# Mutating an antibody Fv against a NUDIX domain-containing protein

The target was a NUDIX domain-containing protein from a Solirubrobacterales bacterium.

Target sequence: MQSSVAFRRLAYRSAYALLRVYWFALRPPLSGVKCLLTDGDRVLLVRHTYGPRDWEIPGGGFKHDEDPASAARRETHEELGVWIEDWLDLGELPATMNHRAGALHCFQASVREPPIRIDPGELAVAKWFPRHELPPDVGRYVEPILDRAAIPTRSSRAACS

Starting Fv, with VH and VL each numbered sequentially: VH: QVHLQQSGAELLRPGTSVKMSCKASGYTFTNYFMGWTKQRPGHGLEWIGDIHPQIGVANYNEKFKGKATLTADKSSSTAYMQFSSLTSEDSAIYYCARRDFTSGFGRYYDYWGQGTSVTVSS VL: DIILTQDELSNPVTSGESVSISCRSSKSLLYVEGYTLLNWFLQRPGQSPQLLIYLASTRYSGVSDRFSGSGSGTDFTLEISRVKAEDVGVYYCQQLRGGLATFGGGTKLEIK

Predicted starting complex, target first:
């Protein structure tokens, strides 16, 4: 139903706006996931329709009683239109965002030509970048997360196999 | 206790290949990158690359791409490095060392193997 | 590519003196949360390298407080107080920005 899609987009934007006020005013501990998708030597970065709009690794917060791996599956499905069952656990990264201190639960999935379909209510753009040719305005936790990941260097092997 | 045990010394002819090993014990092998470093006699340390042992994906110093091949065997907690097309300039000691990637912001090689001496006779 | 440059010490050091070893980076090593991603190693004669300092100034567990690291950005110093015979060897700085690693050329410490 087209109306249910439009309603979900509005709900996402409204929820984020309310959460920003909550985060600023009360400074609760940060709890969220980062979902790094890699395709060969490339990484997927996104810009949200809201917030500071730096290039970021996809992710989001938890729902009620949701474990981190379940949040990673759900967030990538909701934001990027793909369901990825198995995620490599990159561990927790200490973080401070929007006056909040906490941890980011980081995950990686290696994919090949995934059928990315962004949720335009939440994401303005999703783009693949070579690991070593990132755009200049990345979020401050992008590099530390990438340093935990297994990302091949651009391979001359592609010509051989 | 953390320990990295490297394979024994090698004496090889030019044009051949060598595969050396680094067996890890005392920690969870898949939680640390395994790095490899070359040291020629009378020279400094030169980073070759490292490998993510869970996935088997390696990063290489550009100088060693096509020369070095890094692999890892999770079931035996052993990392391997193969050098191809050996020349006298490959005569060196080769060290393995682990690198933490699961805690904090520290990035460092904290435990090193004893080194594998490779001699390529011309 | 990031290049690390280490100067040679001009003379052997007298036991008990303090010494400073420098390392300069061709690019900034500032990382995240104010940390700078530079490490220091000692390689004693006939031994494997040993980690001394990480994140420019943090001593690794079990390393003597006679070793201290300082600097940020591109210019770094390893200070060794009350130099002992066991400190003889070659000191290397190392960076790991961008998932790649580079060592400096090394600085040899000798005691006269």
């Amino acid at each position: 139903m087209q109306s249910s899609v439009a309603f979900r987009r509005l709900a996402y934007r409204s929820a984020y706006a309310l959460l920003r006020v909550y985060w600023f005013a009360l400074r609760p501990p940060l709890s969220g996931v980062k979902c790094l998708l890699t395709d060969g030597d490339r990484v997927l970065l996104v810009r949200h329709t809201y917030g500071p709009r730096d290039w970021e690794i996809p992710g989001g917060g938890f729902k009620h009683d949701e474990d981190p791996a379940s949040a990673a599956r759900r967030e990538t499905h909701e934001e990027l239109g793909v369901w990825i069952e198995d995620w490599l656990d990159l561990g927790e990264l200490p973080a401070t965002m929007n006056h909040r201190a906490g941890a980011l639960h980081c995950f990686q999935a290696s994919v090949r030509e995934p059928p990315i379909r962004i949720d335009p209510g939440e994401l303005a753009v999703a783009k693949w970048f070579p690991r070593h040719e990132l755009p200049p305005d990345v979020g401050r936790y992008v590099e530390p997360i990438l340093d935990r990941a297994a990302i091949p260097t651009r391979s001359s092997r592609a010509a051989c196999s | 206790q953390v320990h990295l045990q490297q394979s024994g010394a090698e004496l090889l002819r030019p044009g051949t290949s060598v595969k050396m090993s680094c067996k890890a014990s005392g920690y969870t092998f898949t939680n640390y990158f395994m790095g490899w470093t070359k040291q020629r006699p009378g020279h400094g340390l030169e980073w070759i690359g490292d490998i993510h042992p869970q996935i088997g994906v390696a990063n290489y110093n550009e100088k060693f791409k096509g020369k070095a091949t890094l692999t890892a065997d999770k079931s035996s907690s052993t990392a391997y490095m193969q050098f191809s097309s050996l020349t006298s300039e490959d005569s060196a000691i080769y060290y393995c060392a682990r690198r933490d990637f699961t805690s904090g912001f520290g990035r460092y090689y904290d435990y090193w193997g004893q080194g594998t001496s490779v001699t390529v006779s011309s | 590519d990031i290049i690390l440059t280490q100067d040679e010490l001009s003379n052997p050091v007298t036991s008990g003196e303090s010494v400073s070893i420098s390392c300069r980076s061709s690019k900034s090593l500032l990382y995240v949360e104010g940390y700078t991603l530079l490490n220091w190693f000692l390689q004693r004669p006939g031994q494997s390298p040993q980690l001394l300092i990480y994140l420019a100034s943090t001593r690794y567990s079990g390393v003597s407080d006679r070793f201290s690291g300082s600097g940020s950005g591109t210019d770094f110093t390893l200070e060794i107080s009350r130099v002992k015979a066991e400190d003889v060897g070659v000191y290397y700085c190392q960076q790991l920005r961008g998932g790649l690693a580079t060592f400096g050329g090394g600085t040899k410490l000798e005691i006269k």

Every structure and effect described here was predicted by computation, and none was measured.

## VH Arg99→Tyr

VH Arg99→Tyr drew a clear predicted verdict: a large loss. In the starting design, which was the first template, this CDR-H3 arginine only grazed target Asp147. The mutant had no reliable pose, so its contacts could not explain the loss. The arginine may have supported the loop or complemented the nearby negative charge, and it was retained.

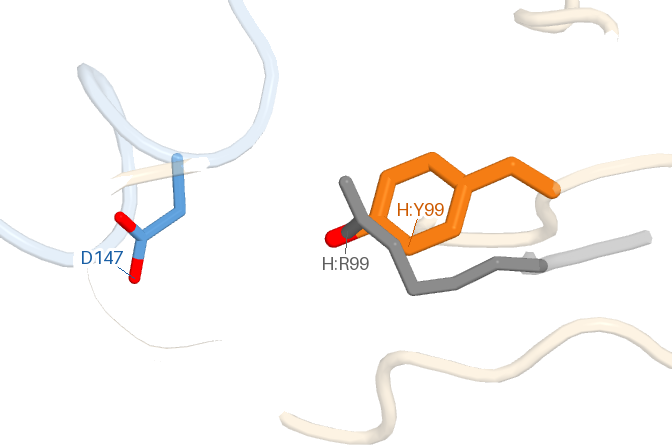
VH Arg99→Tyr near target Asp147, with the old side chain in gray, the new one in orange and the target in blue. Each close-up shows one of several predicted models, with close polar atoms joined by dashes; the text counts only contacts that most of the models share.

## VH Phe101→Pro/Arg107→Ile

Predicted engagement of the target intensified with VH Phe101→Pro/Arg107→Ile. In CDR-H3, Phe101 had packed against target Arg148, whereas Pro101 hydrogen-bonded to it through the backbone. VH Arg107 had bonded to the backbone of target Pro144 and packed on Asp147, but it also placed a positive charge beside Arg148. Isoleucine kept the Asp147 packing without that charge, and VL Glu33 gained a salt bridge to target Arg140.

Relief of repulsion was a plausible cause, although the two mutations were not tested separately. This mutant became the template.

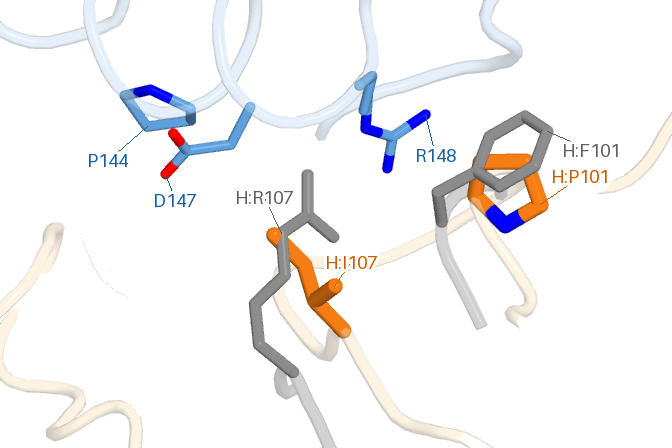
VH Phe101→Pro/Arg107→Ile with target Pro144, Asp147 and Arg148.

## VL Leu96→Asp

In the model, VL Leu96→Asp appeared to leave the Fv far worse at binding the target. The CDR-L3 leucine had made only marginal contact with target Asp147, and the mutant could not be placed with confidence. A new carboxylate may have repelled Asp147 or disturbed the loop's hydrophobic packing. Leucine stayed.

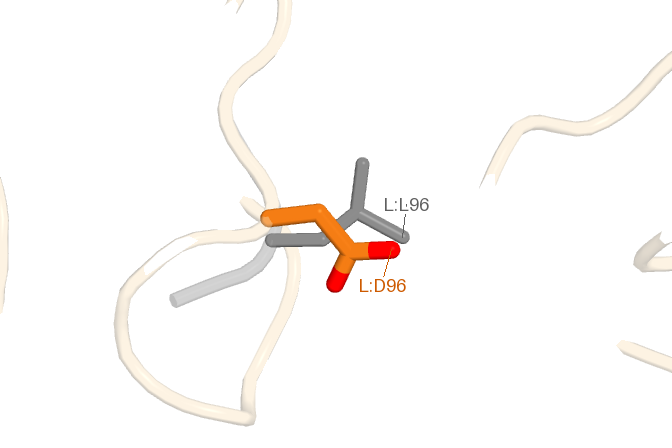
VL Leu96→Asp, with the mutant laid onto the template's pose and no target residue close enough to draw.

## VH Ile107→Met / VL Glu33→Tyr

Predicted binding deteriorated after VH Ile107→Met / VL Glu33→Tyr. Methionine packed on target Asp147 much as isoleucine had. In CDR-L1, tyrosine kept the hydrogen bond to target Tyr141 and reached the backbone of the strand at Pro94, Ala95 and Thr96, but mere packing replaced the salt bridge to Arg140. The charge pair may have been worth more than the added contacts, though methionine could also have been responsible. Neither mutation was kept.

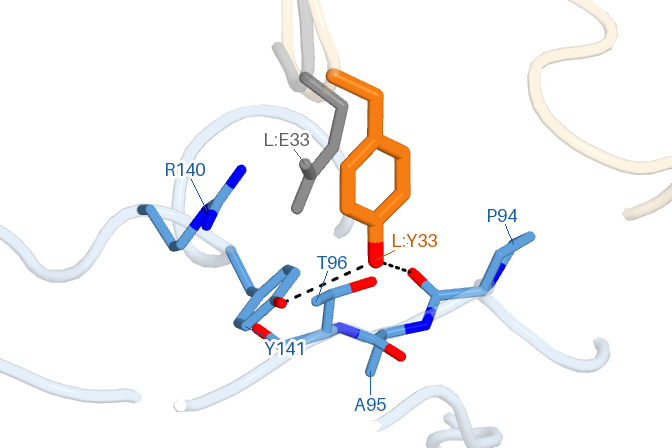
VL Glu33→Tyr with target Pro94, Ala95, Thr96, Arg140 and Tyr141.

## VH Ile107→Thr

What VH Ile107→Thr produced was weaker predicted binding. Isoleucine had rested against Asp147 on the target's helix, while threonine made no persistent contact. Threonine is also branched at its beta carbon, but it is shorter and more polar, and it probably covered this surface less well. The template was unchanged.

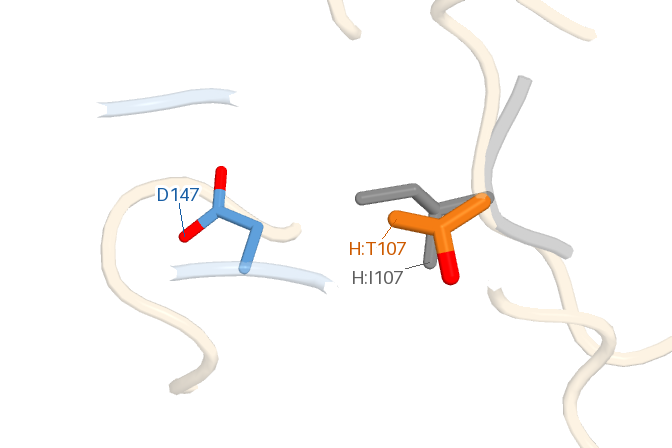
VH Ile107→Thr beside target Asp147.

## VL Arg97→Asn/Gly99→Phe

For VL Arg97→Asn/Gly99→Phe, the computed call was much worse. Both CDR-L3 residues had lain at the edge of contact, Arg97 near target Glu143 and Gly99 near target Arg131 and Asp147. No trustworthy pose emerged for the mutant. Removing a positive charge near the acidic helix could have done the damage, as could crowding by the phenyl ring. The pair was discarded.

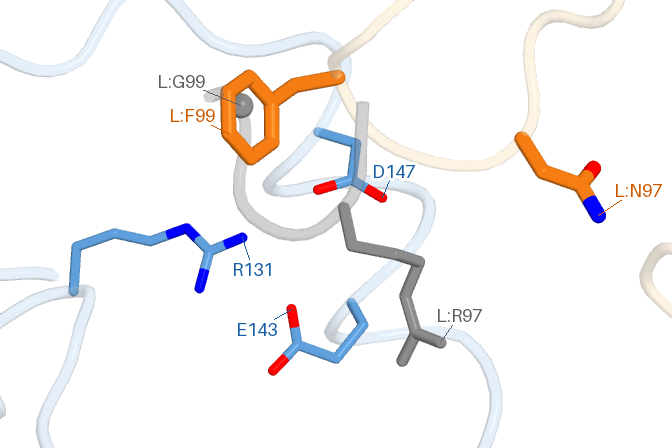
VL Arg97→Asn/Gly99→Phe with target Arg131, Glu143 and Asp147.

## VH Gly104→Glu

The predicted verdict on VH Gly104→Glu was a loss. The backbone of this CDR-H3 glycine had hydrogen-bonded to target Arg148. Glutamate might have been expected to pair with that arginine, yet it hardly touched it, and the backbone bond from VH Pro101 disappeared too. Glycine probably allowed a loop shape that presented the backbone to Arg148, and it remained in the template.

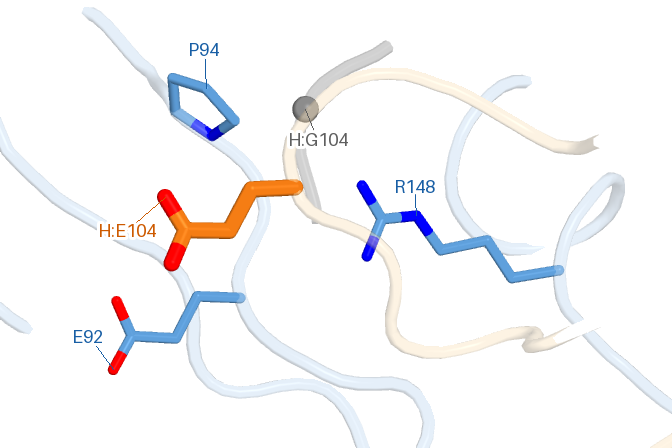
VH Gly104→Glu with target Glu92, Pro94 and Arg148.

## VH Thr102→His/Ile107→Asn

Modelled engagement by the VH Thr102→His/Ile107→Asn mutant persisted about unchanged. The backbone of Thr102 in CDR-H3 had bonded to the backbone of target Glu92 and to Arg148, whereas histidine bonded to the backbone of target Leu90. Asparagine only brushed target Asp147.

Elsewhere, VH Phe105 gained packing on target Pro144, VL Val32 on Arg140 and VL Leu100 on His132. These gains may have offset the losses, but the effect of each mutation alone was unknown. The template stood.

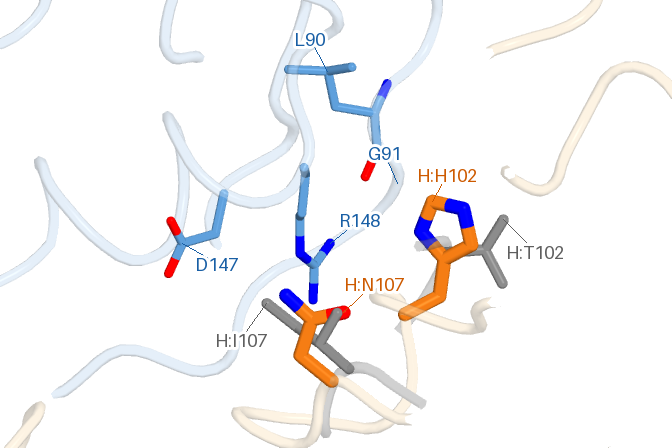
VH Thr102→His/Ile107→Asn with target Leu90, Gly91, Asp147 and Arg148.

## VH Ile107→Ser

VH Ile107→Ser appeared, in the model, to make the Fv a poorer binder. Like threonine, serine lost steady contact with target Asp147. New packing of VH Thr102 on target Leu90 and Gly91 evidently did not compensate. A small hydroxyl side chain again seemed a poor substitute for isoleucine, which stayed.

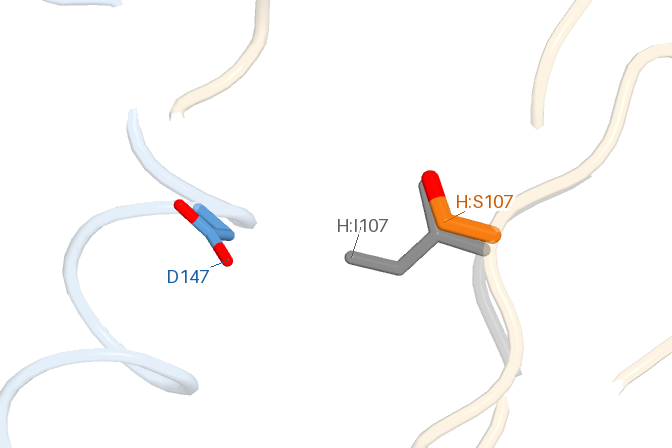
VH Ile107→Ser beside target Asp147.

## VL Gly98→His

Predicted binding remained comparable after VL Gly98→His. Histidine preserved this CDR-L3 position's backbone hydrogen bond to target Asp147, while adding packing on Arg131 and a hydrogen bond to Glu143. VL Val32, however, lost its packing on target Tyr141. The position evidently had room for a ring, but the extra contacts brought no net benefit, and glycine was retained.

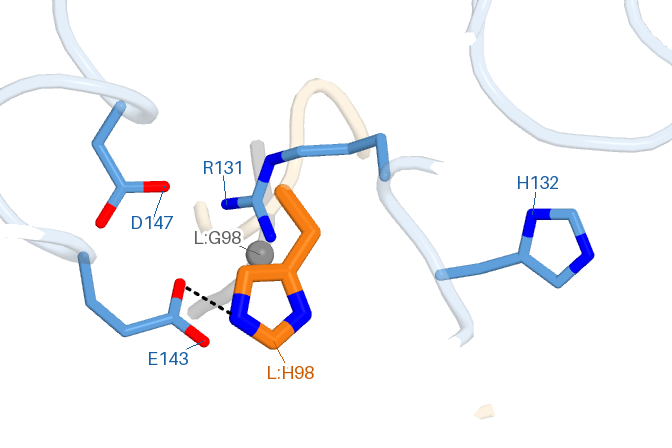
VL Gly98→His with target Arg131, His132, Glu143 and Asp147.

## VH Asn59→Gly

The result of VH Asn59→Gly was tighter predicted binding. The CDR-H2 asparagine had packed on target Thr153, and glycine only skimmed the loop from Ile151 to Thr153. However, the neighbouring framework residue VH Tyr60 gained a backbone hydrogen bond to Thr153, and VH Thr102 packed on target Leu90 and Gly91. Removing the asparagine may have let the target loop settle more favourably. This mutant became the template.

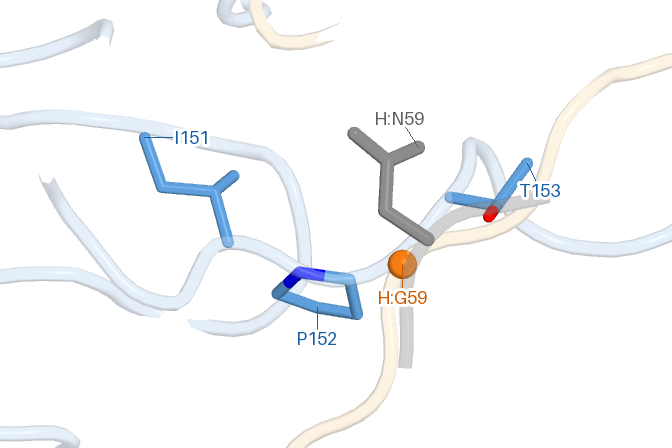
VH Asn59→Gly with target Ile151, Pro152 and Thr153.

## VL Arg97→Ile

On VL Arg97→Ile, the prediction was far worse. Old and new side chains alike made only faint contact with target Asp147, so direct contacts explained little. In CDR-H3, VH Pro101 and Ile107 lost their contacts with target Arg148, and VH Thr102 lost its packing on Asp89.

Both mutants lacking VL Arg97 had now fared very badly, suggesting that its charge helped to position the Fv against the acidic helix. Arginine was kept.

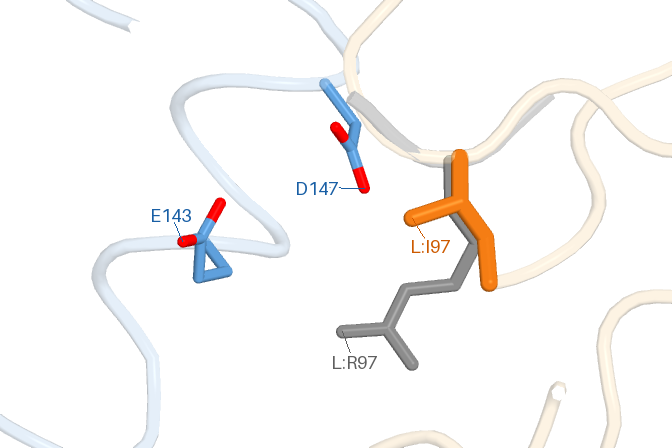
VL Arg97→Ile with target Glu143 and Asp147.

## VH Gly59→Trp

VH Gly59→Trp earned a neutral predicted verdict. Where glycine had scarcely met the target loop, tryptophan packed on Ala150. VH His52 also gained contact with that alanine, while VH Phe33 lost it. Since the largest side chain did about as well as none, the earlier gain probably reflected the removal of asparagine more than a need for small size. Glycine stayed.

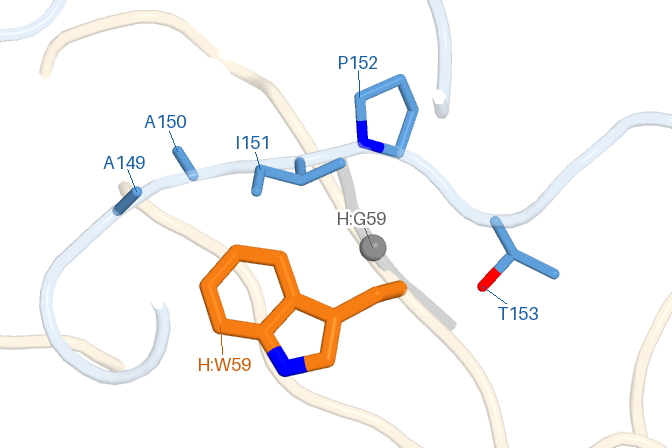
VH Gly59→Trp with the target loop from Ala149 to Thr153.

## VH Ile107→Val

Predicted engagement waned with VH Ile107→Val. In this template, isoleucine packed on both Asp147 and Arg148 of the target, and valine held neither consistently. Valine is also hydrophobic and beta-branched but has one carbon fewer, so reach seemed to matter beyond nonpolar character alone. Isoleucine was retained.

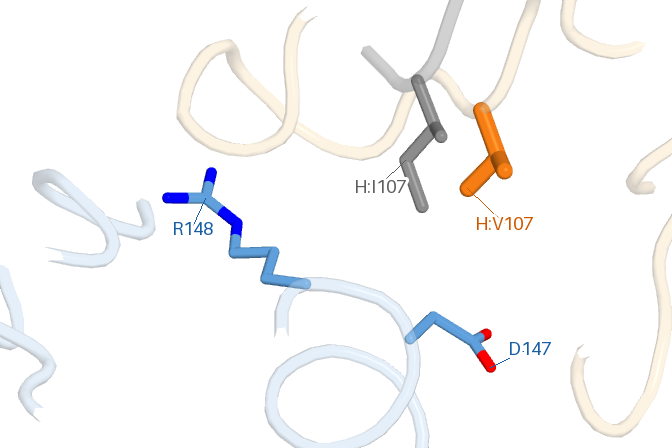
VH Ile107→Val with target Asp147 and Arg148.

## VH Ser103→Glu / VL Tyr31→His

In the model, VH Ser103→Glu / VL Tyr31→His left the Fv much worse at binding, and in a different pose. The CDR-H3 serine had lain lightly against target Arg148, whereas glutamate packed on target Met97 and bonded to the backbone of Asn98. The CDR-L1 tyrosine had packed on target Pro144 and Asp147 and hydrogen-bonded to the latter, but histidine merely grazed Arg140.

Losing the tyrosine's hold on the helix may have freed the Fv to shift, or the glutamate may have drawn it away. Neither mutation was carried forward.

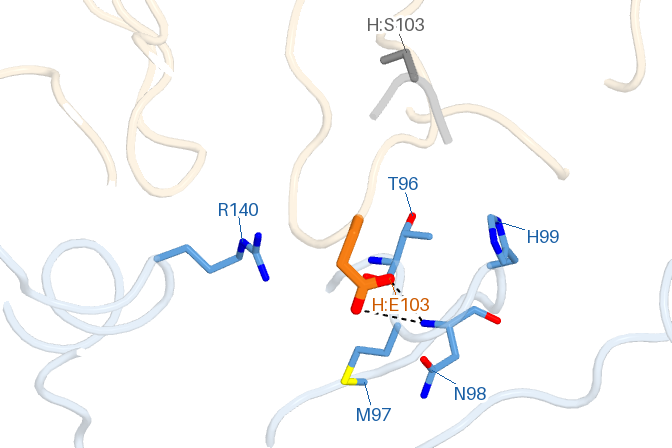
VH Ser103→Glu with target Thr96, Met97, Asn98, His99 and Arg140, the old binder laid onto the new pose.

## VL Gly99→Asn

Predicted binding improved after VL Gly99→Asn. Glycine had only just reached target Arg131 and Asp147. Asparagine hydrogen-bonded to Arg131 and to the backbone of target Leu146, Asp147 and Ala149, and it packed on Ile151. VL Arg97 also gained a salt bridge to target Asp147, although VL Tyr31 lost its packing there.

A compact amide can both donate and accept hydrogen bonds, which probably suited the exposed backbone at the end of the helix. This mutant became the template.

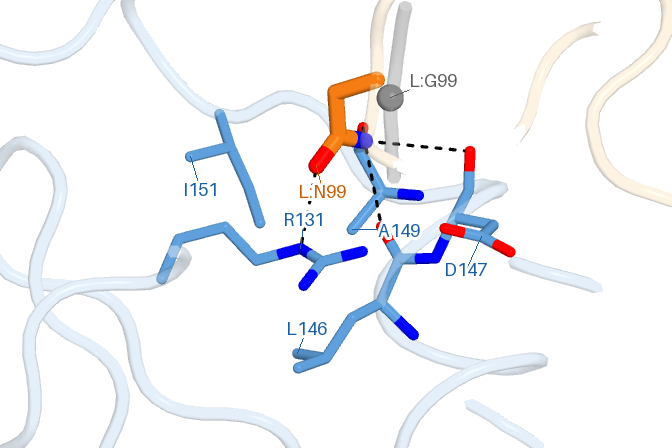
VL Gly99→Asn with target Arg131, Leu146, Asp147, Ala149 and Ile151.

## VH Pro101→Thr

VH Pro101→Thr left predicted binding essentially unaltered. Proline had been only loosely in touch with target Asp89, Leu90, Gly91 and Arg148, while threonine formed a backbone hydrogen bond to Arg148. Elsewhere, VH Phe105 and VL Tyr31 gained contacts, but VH Lys65 lost its hold on target Thr153 and Arg154. The proline ring thus seemed dispensable, though the template was not replaced.

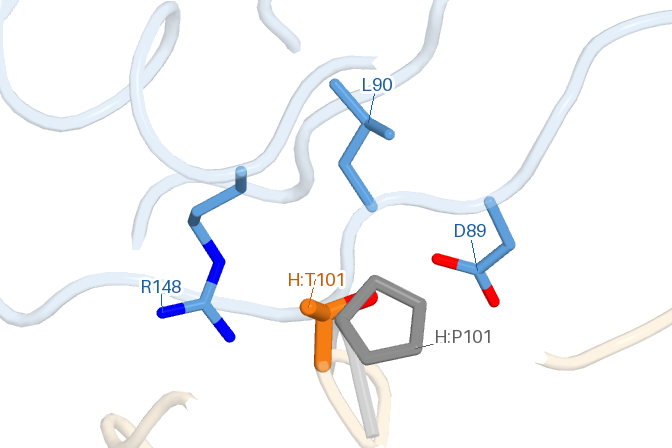
VH Pro101→Thr with target Asp89, Leu90 and Arg148.

## The final design

The best design carried VH Asn59→Gly/Phe101→Pro/Arg107→Ile and VL Gly99→Asn. It was predicted to bind far better than the starting Fv, with a confidently modelled interface.

Final sequence: VH: QVHLQQSGAELLRPGTSVKMSCKASGYTFTNYFMGWTKQRPGHGLEWIGDIHPQIGVAGYNEKFKGKATLTADKSSSTAYMQFSSLTSEDSAIYYCARRDPTSGFGIYYDYWGQGTSVTVSS VL: DIILTQDELSNPVTSGESVSISCRSSKSLLYVEGYTLLNWFLQRPGQSPQLLIYLASTRYSGVSDRFSGSGSGTDFTLEISRVKAEDVGVYYCQQLRGNLATFGGGTKLEIK

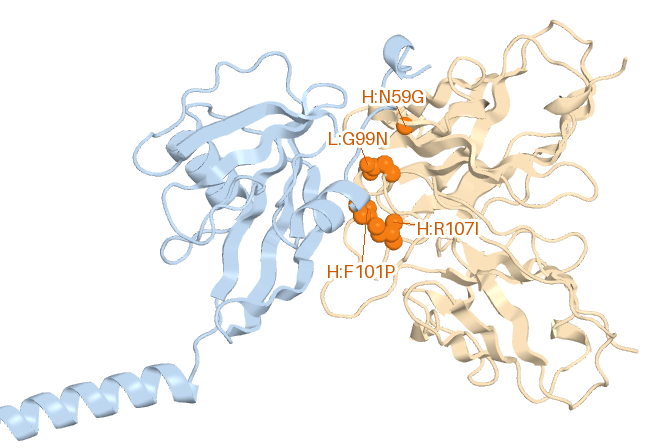
The final complex, with the target in pale blue, the Fv in pale orange and the side chains that differ from the start as orange spheres.

## What the predictions favoured

The interface centred on the target helix from Tyr141 to Arg148. Around target Asp147, the predictions favoured a positive arginine at VL 97, a hydrogen-bonding amide at VL 99 and a long, uncharged isoleucine at VH 107. Glycine at VH 104 supplied a backbone bond to target Arg148. The best design also placed VH Phe105, VL Tyr31 and VL Val32 against target Pro144, and paired acidic VL Glu33 with target Arg140.

On the flanks, VH Phe33, Ile55 and Val57 provided nonpolar packing on target Ala150, while VH Tyr60 and Lys65 held Thr153. VH His52, Gln54 and Thr102 lay along the target strand from Leu88 to Gly91. Some positions were permissive, accepting glycine or tryptophan at VH 59, proline or threonine at VH 101, and glycine or histidine at VL 98.

The predictions argued against valine, threonine or serine at VH 107, and against acidic residues at VH 104 or VL 96. They also disfavoured replacing VH Arg99 with tyrosine or giving up VL Arg97, even where those arginines made little visible contact. Replacing VL Tyr31 or Glu33 looked risky, although each was tested only alongside another mutation.